Target, the sugar diacid regulator of the Pseudomonas syringae group (possibly a single domain): MGRLHNHVQLLDTLCKWFEYSGESQACAEALGIHRNSLRYRLEKIGELTGCDPYKTDDLLRLYLGAQMITRHD

Starting nanobody, numbered sequentially along the chain: DVQLVESGGGLVQPGGSLRLSCAASGDTALVISEGWYRQAPGKQRELVATITYRGSIKYADSVKGRFTISRDNAKNTVYLQMNSLRPEDTAVYYCNAVGLARGAFYQQYWGQGTLVTVSS

Predicted complex (target, then binder):
Amino acid sequence: MGRLHNHVQLLDTLCKWFEYSGESQACAEALGIHRNSLRYRLEKIGELTGCDPYKTDDLLRLYLGAQMITRHD
Amino acid sequence: DVQLVESGGGLVQPGGSLRLSCAASGDTALVISEGWYRQAPGKQRELVATITYRGSIKYADSVKGRFTISRDNAKNTVYLQMNSLRPEDTAVYYCNAVGLARGAFYQQYWGQGTLVTVSS
Repeated sequence: MGRLHNHVQLLDTLCKWFEYSGESQACAEALGIHRNSLRYRLEKIGELTGCDPYKTDDLLRLYLGAQMITRHD
Repeated sequence: DVQLVESGGGLVQPGGSLRLSCAASGDTALVISEGWYRQAPGKQRELVATITYRGSIKYADSVKGRFTISRDNAKNTVYLQMNSLRPEDTAVYYCNAVGLARGAFYQQYWGQGTLVTVSS
């Protein structure tokens, strides 16, 4: 299954998930998607990284990883 | 694993143009940055251009104003448009990606390289 074009979408989802403190309804509304779609994307992030974005320490790890590139720009 | 395949290299005269392409495939990493590096014979590999997933771009000083990096997310392809080519641009050009692999560790991925020769 080709998911290569999804990494930008998944990274945007990851950042919103962190910014909304992992609150499913608010995050889904901010992204303009249903909560089921949000859950699917978070599961895909987990599959790709081996981290659980529902766990606070894993979510922090993922967020900092994505942010290091943008913070140094 | 992420696999990167470059294309578009060749022989061109000074002042000419080439467009390099880097097609990405695979699904084992969350790619956060992509870029181009080059290596001339006897020299260290050097950064040419990078683009982040948010679209932030950096160029080496030696190519600013002449080269343009861009990305087509639908095709998972990154391009390097090279204009006003000079003999000193002769090198093997490598596509690079940085991803969050398992455990959220950074992983770099490299293509095989494509040769660009700028010569009269």

The site was largely helical and nonpolar. In the binder's CDR1, Leu30 rested against target Leu10 and Thr49, and Ile32 against target Leu11 and Ile69. From CDR2, Tyr53 covered target Val8, Leu11 and Thr70, while CDR3 reached the target's Glu47, Thr49 and the stretch from Arg61 to Met68. All structures and outcomes here were computed, and none was tested in the laboratory.

## Mutant 1

D27E+Y53S+G103A+Y106T left the predicted stability of the complex about unchanged. The smaller Ser53 and Thr106 only grazed the target, and the binder lost backbone hydrogen bonds to target Thr49 and Gly65. However, it shifted position and gained contacts, including those of its Leu100 with target Leu62 and Ala66, which may have compensated. The starting design remained the current lead.

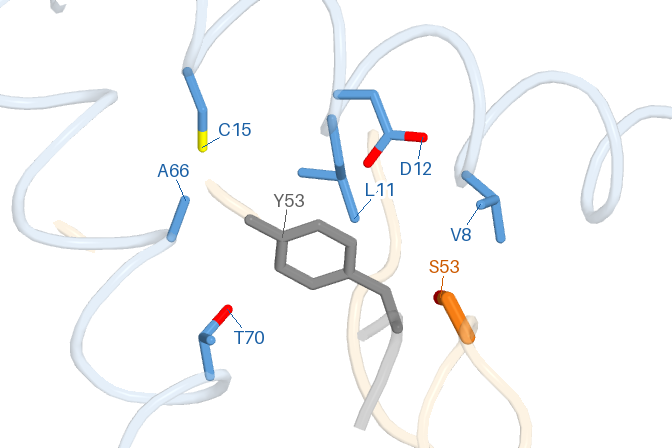
Y53S near target Val8, Leu11 and Thr70, with the old side chain gray, the new one orange and target residues blue. The close-ups each come from a single predicted structure, whose polar contacts are dashed; the description keeps to bonds found in a majority of the models.

## Mutant 2

T52V+Y53Q was predicted to destabilize the complex and was dropped. In CDR2, Thr52 had touched target Asp73, and Tyr53 had covered Val8, Leu11 and Thr70. The changes removed a hydroxyl beside an acid and put an amide on a mostly nonpolar patch. Either could have mattered, but no reliable binding mode emerged to tell.

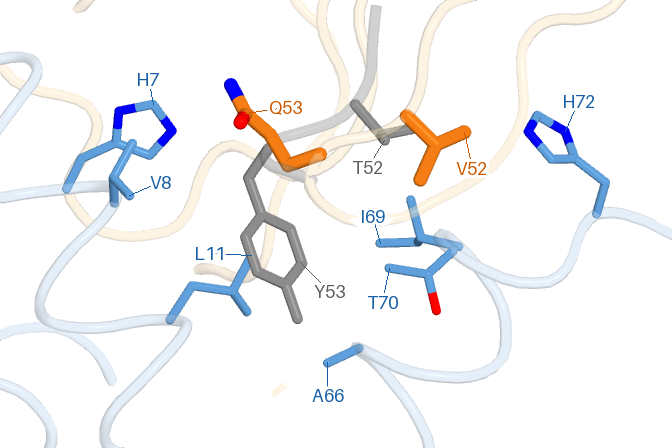
Y53Q and T52V near target Val8, Leu11 and Thr70.

## Mutant 3

Y53F+K58V stabilized the modelled complex and became the current lead. Phe53 kept the ring against target Leu11 and met Ala66 instead of Val8 and Thr70. Losing the hydroxyl plausibly suited these nonpolar neighbors. Val58 gave up the lysine's faint contact with target Asp73, and the two effects could not be separated.

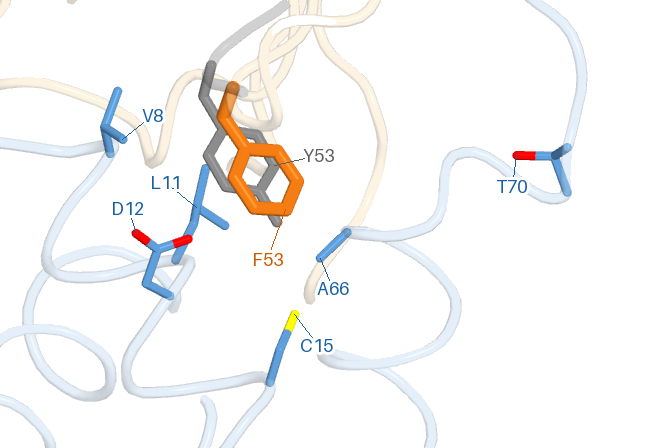
Y53F near target Val8, Leu11 and Ala66.

## Mutant 4

L30I was predicted to destabilize the complex severely and was discarded. Binder Leu30 had nestled among target Leu10, Leu11, Leu48 and Thr49, whereas the isoleucine mutant could not be placed with confidence. Isoleucine is equally large and similarly hydrophobic but branches closer to the backbone, suggesting that this pocket selected for shape.

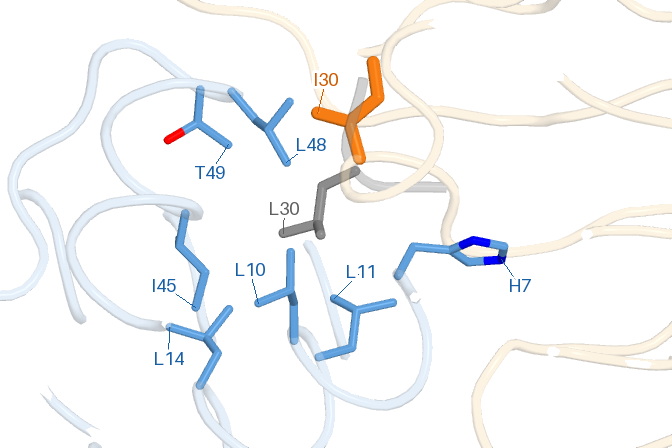
L30I, overlaid on the earlier pose, among target Leu10, Leu11, Leu48 and Thr49.

## Mutant 5

With T28F, the predicted complex became more stable, and the change was kept. Thr28 in CDR1 had lain against target Leu4, while Phe28 merely brushed Leu48. So sparse a contact did not explain the gain.

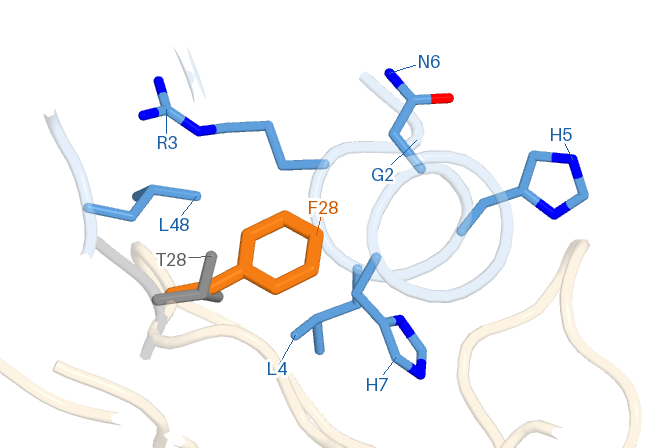
T28F near target Leu4 and Leu48.

## Mutant 6

A101G was also predicted to stabilize the complex and was carried forward. Ala101 in CDR3 had skimmed target Thr49, and Gly101 skimmed both Leu48 and Thr49. With so little difference in contact, glycine's greater backbone freedom was one possible cause.

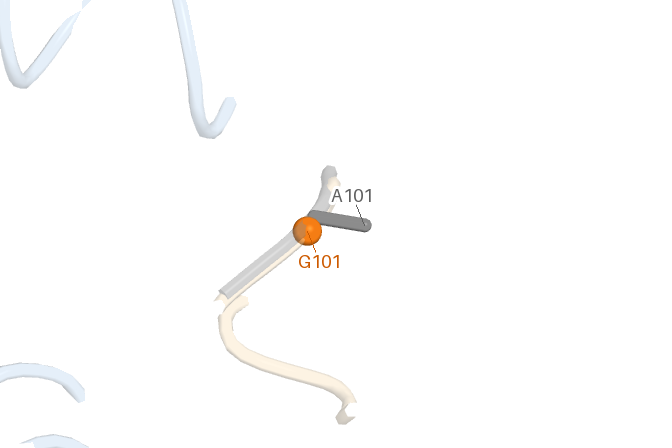
A101G, with no target residue close enough to be drawn.

## Mutant 7

Q108N made no appreciable difference to predicted stability and was not kept. Neither amide made lasting contact with the target, so shortening this CDR3 side chain had little to disturb.

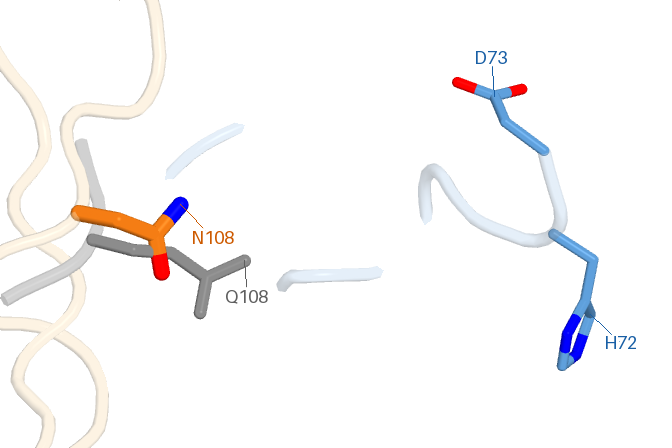
Q108N with target His72 and Asp73.

## Mutant 8

For I32F+R54L+R102H+Y106L, a large destabilization was predicted, and the current lead stood. Binder Ile32 had contacted target Leu11 and Met68, Arg54 had met Cys15, and Arg102 had met Thr49. Binder Tyr106 had hydrogen-bonded to target Thr70 and the Gly65 backbone, which a leucine side chain cannot do. With all three loops altered and no dependable pose, no single change could be blamed.

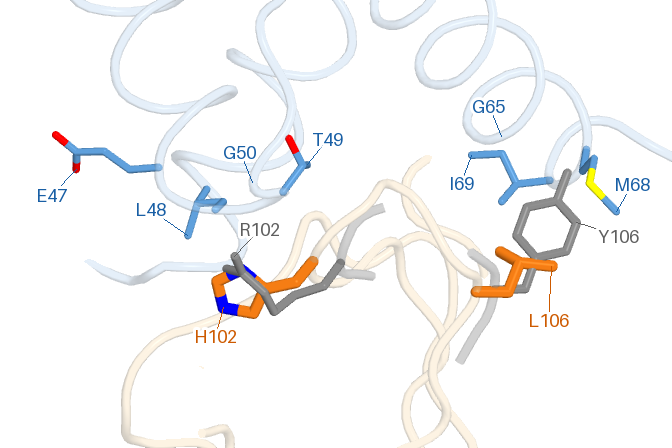
Y106L and R102H near target Thr49, Gly65 and Met68.

## Mutant 9

L30W+T52I+R102G+A104D strongly destabilized the computed complex and was set aside. No convincing pose was found. Tryptophan was probably too bulky for the target pocket that had held Leu30, then lined by Leu10, Leu11, Ile45 and Leu48. Aspartate brought charge where binder Ala104 had fitted against target Arg61 and Leu62, and glycine removed the side chain that had rested on target Thr49.

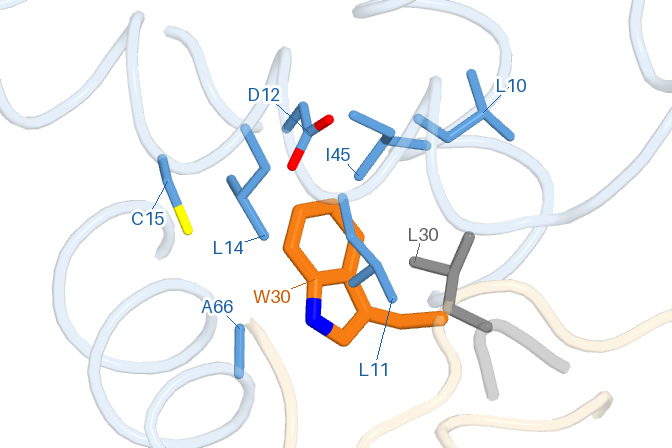
L30W, overlaid on the earlier pose, near target Leu10, Leu11 and Ile45.

## Mutant 10

A29Y was predicted to destabilize the complex and was not adopted. Like the alanine before it, Tyr29 in CDR1 made only glancing contact with target His7. The ring found no new surface to cover, although the contacts gave no clear reason for the loss.

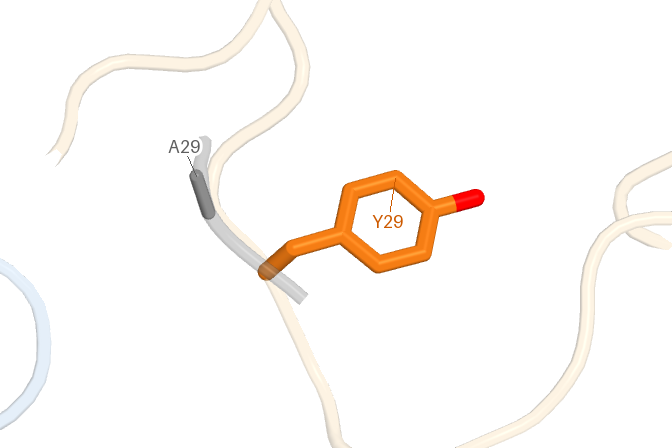
A29Y, with no target residue near enough to be shown.

## Mutant 11

F28T+A29Y+G99V+Q108P was predicted to stabilize the complex and became the current lead. This time binder Tyr29 lay against target Leu4, Leu10, Lys44 and Leu48, a surface suited to an aromatic ring. Thr28 only brushed target His7, Val99 and Pro108 had no persistent contacts, and binder Tyr106 gained target Met68.

The contrast with mutant 10 showed that tyrosine's effect depended on context. Removing the neighboring Phe28, which had also approached target Leu4 and Leu48, may have made room, though the CDR3 changes could have contributed.

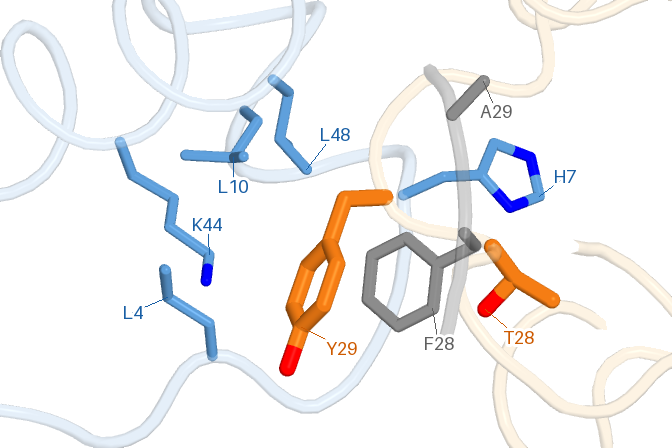
A29Y and F28T near target Leu4, Leu10, Lys44 and Leu48, with the old binder overlaid on the new pose.

## Mutant 12

Predicted stability fell sharply with L100R+A104V, which was discarded without a credible pose. In CDR3, Leu100 had sat against target Leu62 and Gly65, and Ala104 against Arg61 and Leu62. Arginine likely brought charge onto a nonpolar helix face near the target's own Arg61, while valine may have crowded the same patch.

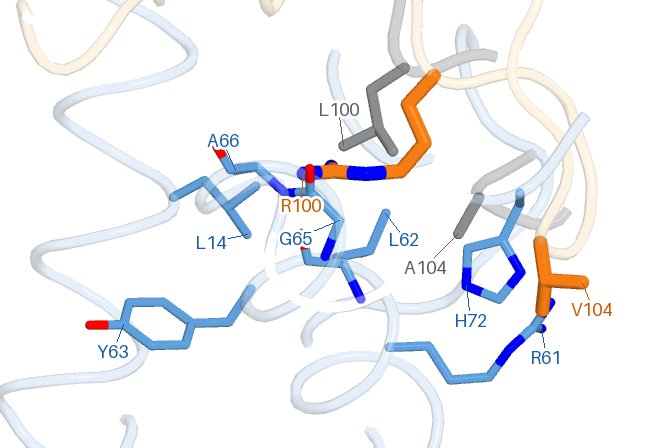
L100R and A104V, overlaid on the earlier pose, near target Arg61, Leu62 and Gly65.

## Mutant 13

V31I+V98Q+Y106Q+Q107E stabilized the predicted complex, and all four changes were retained. Gln106 gave up the tyrosine's ring contacts but hydrogen-bonded to target Thr70 and the backbones of Gly65 and Met68, a polar setting suited to an amide. Gln98 reached target Thr70, where valine had made no lasting contact, and Glu107 stayed clear.

In CDR1, position 31 traded contact with target His7 for a backbone hydrogen bond to Gln9, and Tyr29 gained a bond to target Asn6. The benefit may have been shared across both loops.

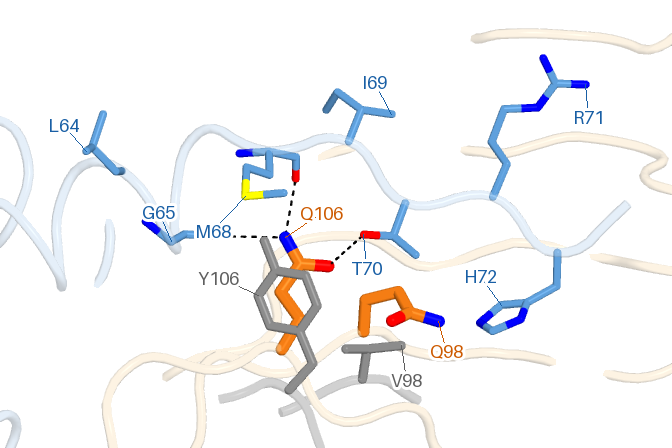
Y106Q and V98Q near target Gly65, Met68 and Thr70.

## Mutant 14

L30W+I32Y+R54L+Q98G was predicted to destabilize the complex greatly and was dropped. Binder Leu30 and Ile32 had both pressed on target Leu11, so two large rings probably overfilled that region. Glycine also removed the side chain that had met target Thr70. No trustworthy pose was available to check either explanation.

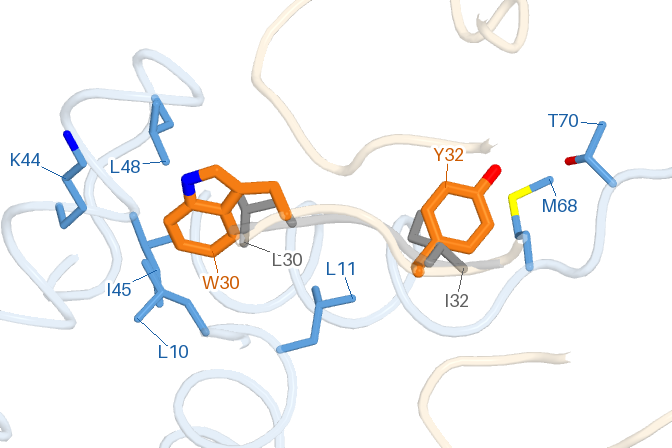
L30W and I32Y, overlaid on the earlier pose, near target Leu10, Leu11 and Leu48.

## Mutant 15

A large destabilization was likewise predicted for L30T+R54G, which had no well-defined pose and was not kept. Threonine is smaller and more polar than leucine and branches early, like isoleucine, so it probably fitted poorly among target Leu10, Leu11 and Leu48. Binder Arg54 had only grazed target Cys15 and Gln67, but a cost from its removal could not be excluded.

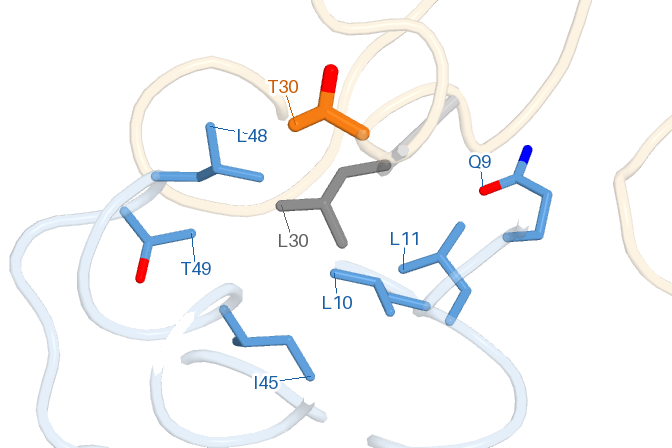
L30T, overlaid on the earlier pose, among target Leu10, Leu11 and Leu48.

## Mutant 16

F53V alone strongly destabilized the modelled complex, so the phenylalanine stayed. Its ring had covered target Leu11 and Cys15, whereas valine scarcely reached Val8 and Leu11. The binder shifted, and CDR1 lost its hydrogen bonds to target Asn6 and the contact of Asp27 with target Leu48. The ring apparently helped hold this design in position. Serine had been tolerated here in mutant 1, but in a different background whose shift brought new contacts.

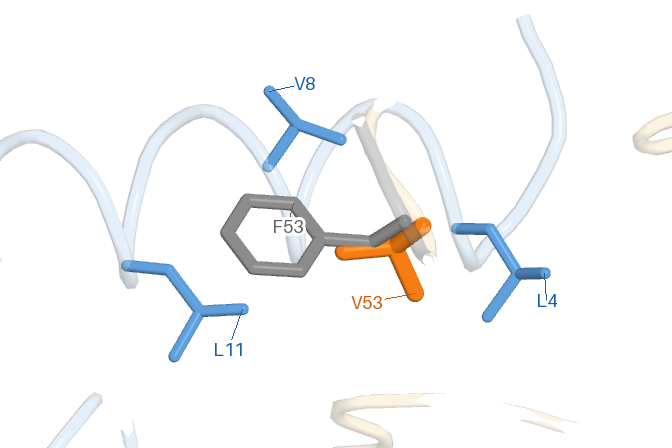
F53V near target Val8 and Leu11, with the old binder overlaid on the new pose.

## Mutant 17

F53Y+R54L+G101D+R102A was predicted to destabilize the complex severely and was discarded, with its placement unresolved. Alanine could not reproduce binder Arg102's hydrogen bond to the target Glu47 backbone or its contact with Thr49. Asp101 added charge near target Leu48, and Tyr53 restored a hydroxyl near target Leu11 and Cys15. Their separate costs remained unknown.

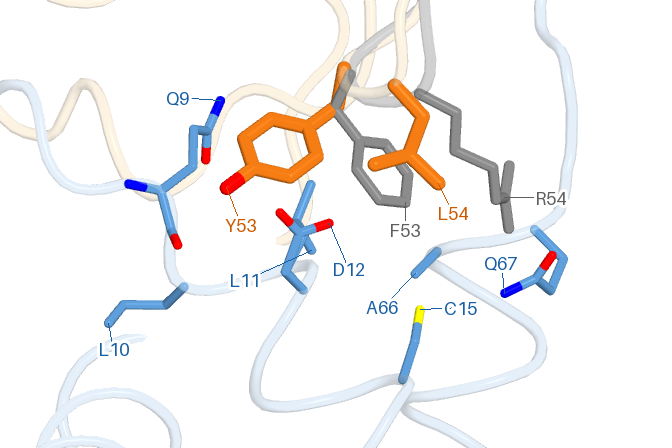
F53Y and R54L, overlaid on the earlier pose, near target Leu11, Cys15 and Gln67.

## The final design

Mutant 13 was the best overall, with a confidently modelled interface and a complex predicted to be far more stable than at the start. It carried A29Y+V31I+Y53F+K58V+V98Q+G99V+A101G+Y106Q+Q107E+Q108P.

Final sequence: DVQLVESGGGLVQPGGSLRLSCAASGDTYLIISEGWYRQAPGKQRELVATITFRGSIVYADSVKGRFTISRDNAKNTVYLQMNSLRPEDTAVYYCNAQVLGRGAFQEPYWGQGTLVTVSS

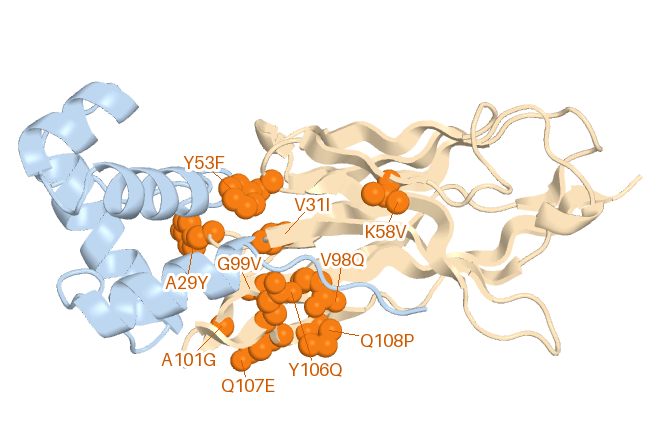
The final complex, with the target pale blue, the binder pale orange and side chains that differ from the start as orange spheres.

## What the predictions favored

The predictions favored a closely fitted hydrophobic center: binder Leu30 among target Leu10, Leu11 and Leu48, with Ile32 and Phe53 also on target Leu11. Single changes gave the firmest evidence, supporting leucine over isoleucine at 30 and phenylalanine over valine at 53. Binder Tyr29 extended this patch, but was favored only in a combination that restored Thr28.

In CDR3, the favored arrangement placed nonpolar Leu100 and small Ala104 against the target helix around Leu62 and Gly65, with glycine at 101. At the edges, binder Arg102 and Gly103 bonded to the backbones of target Glu47 and Thr49, and binder Gln106 to target Gly65, Met68 and Thr70.

The predictions argued against early branching at binder position 30. On weaker evidence from combined changes, they also disfavored large rings at 30 or 32, charge at 100, 101 or 104, added bulk at 104, and loss of Arg54 or Arg102.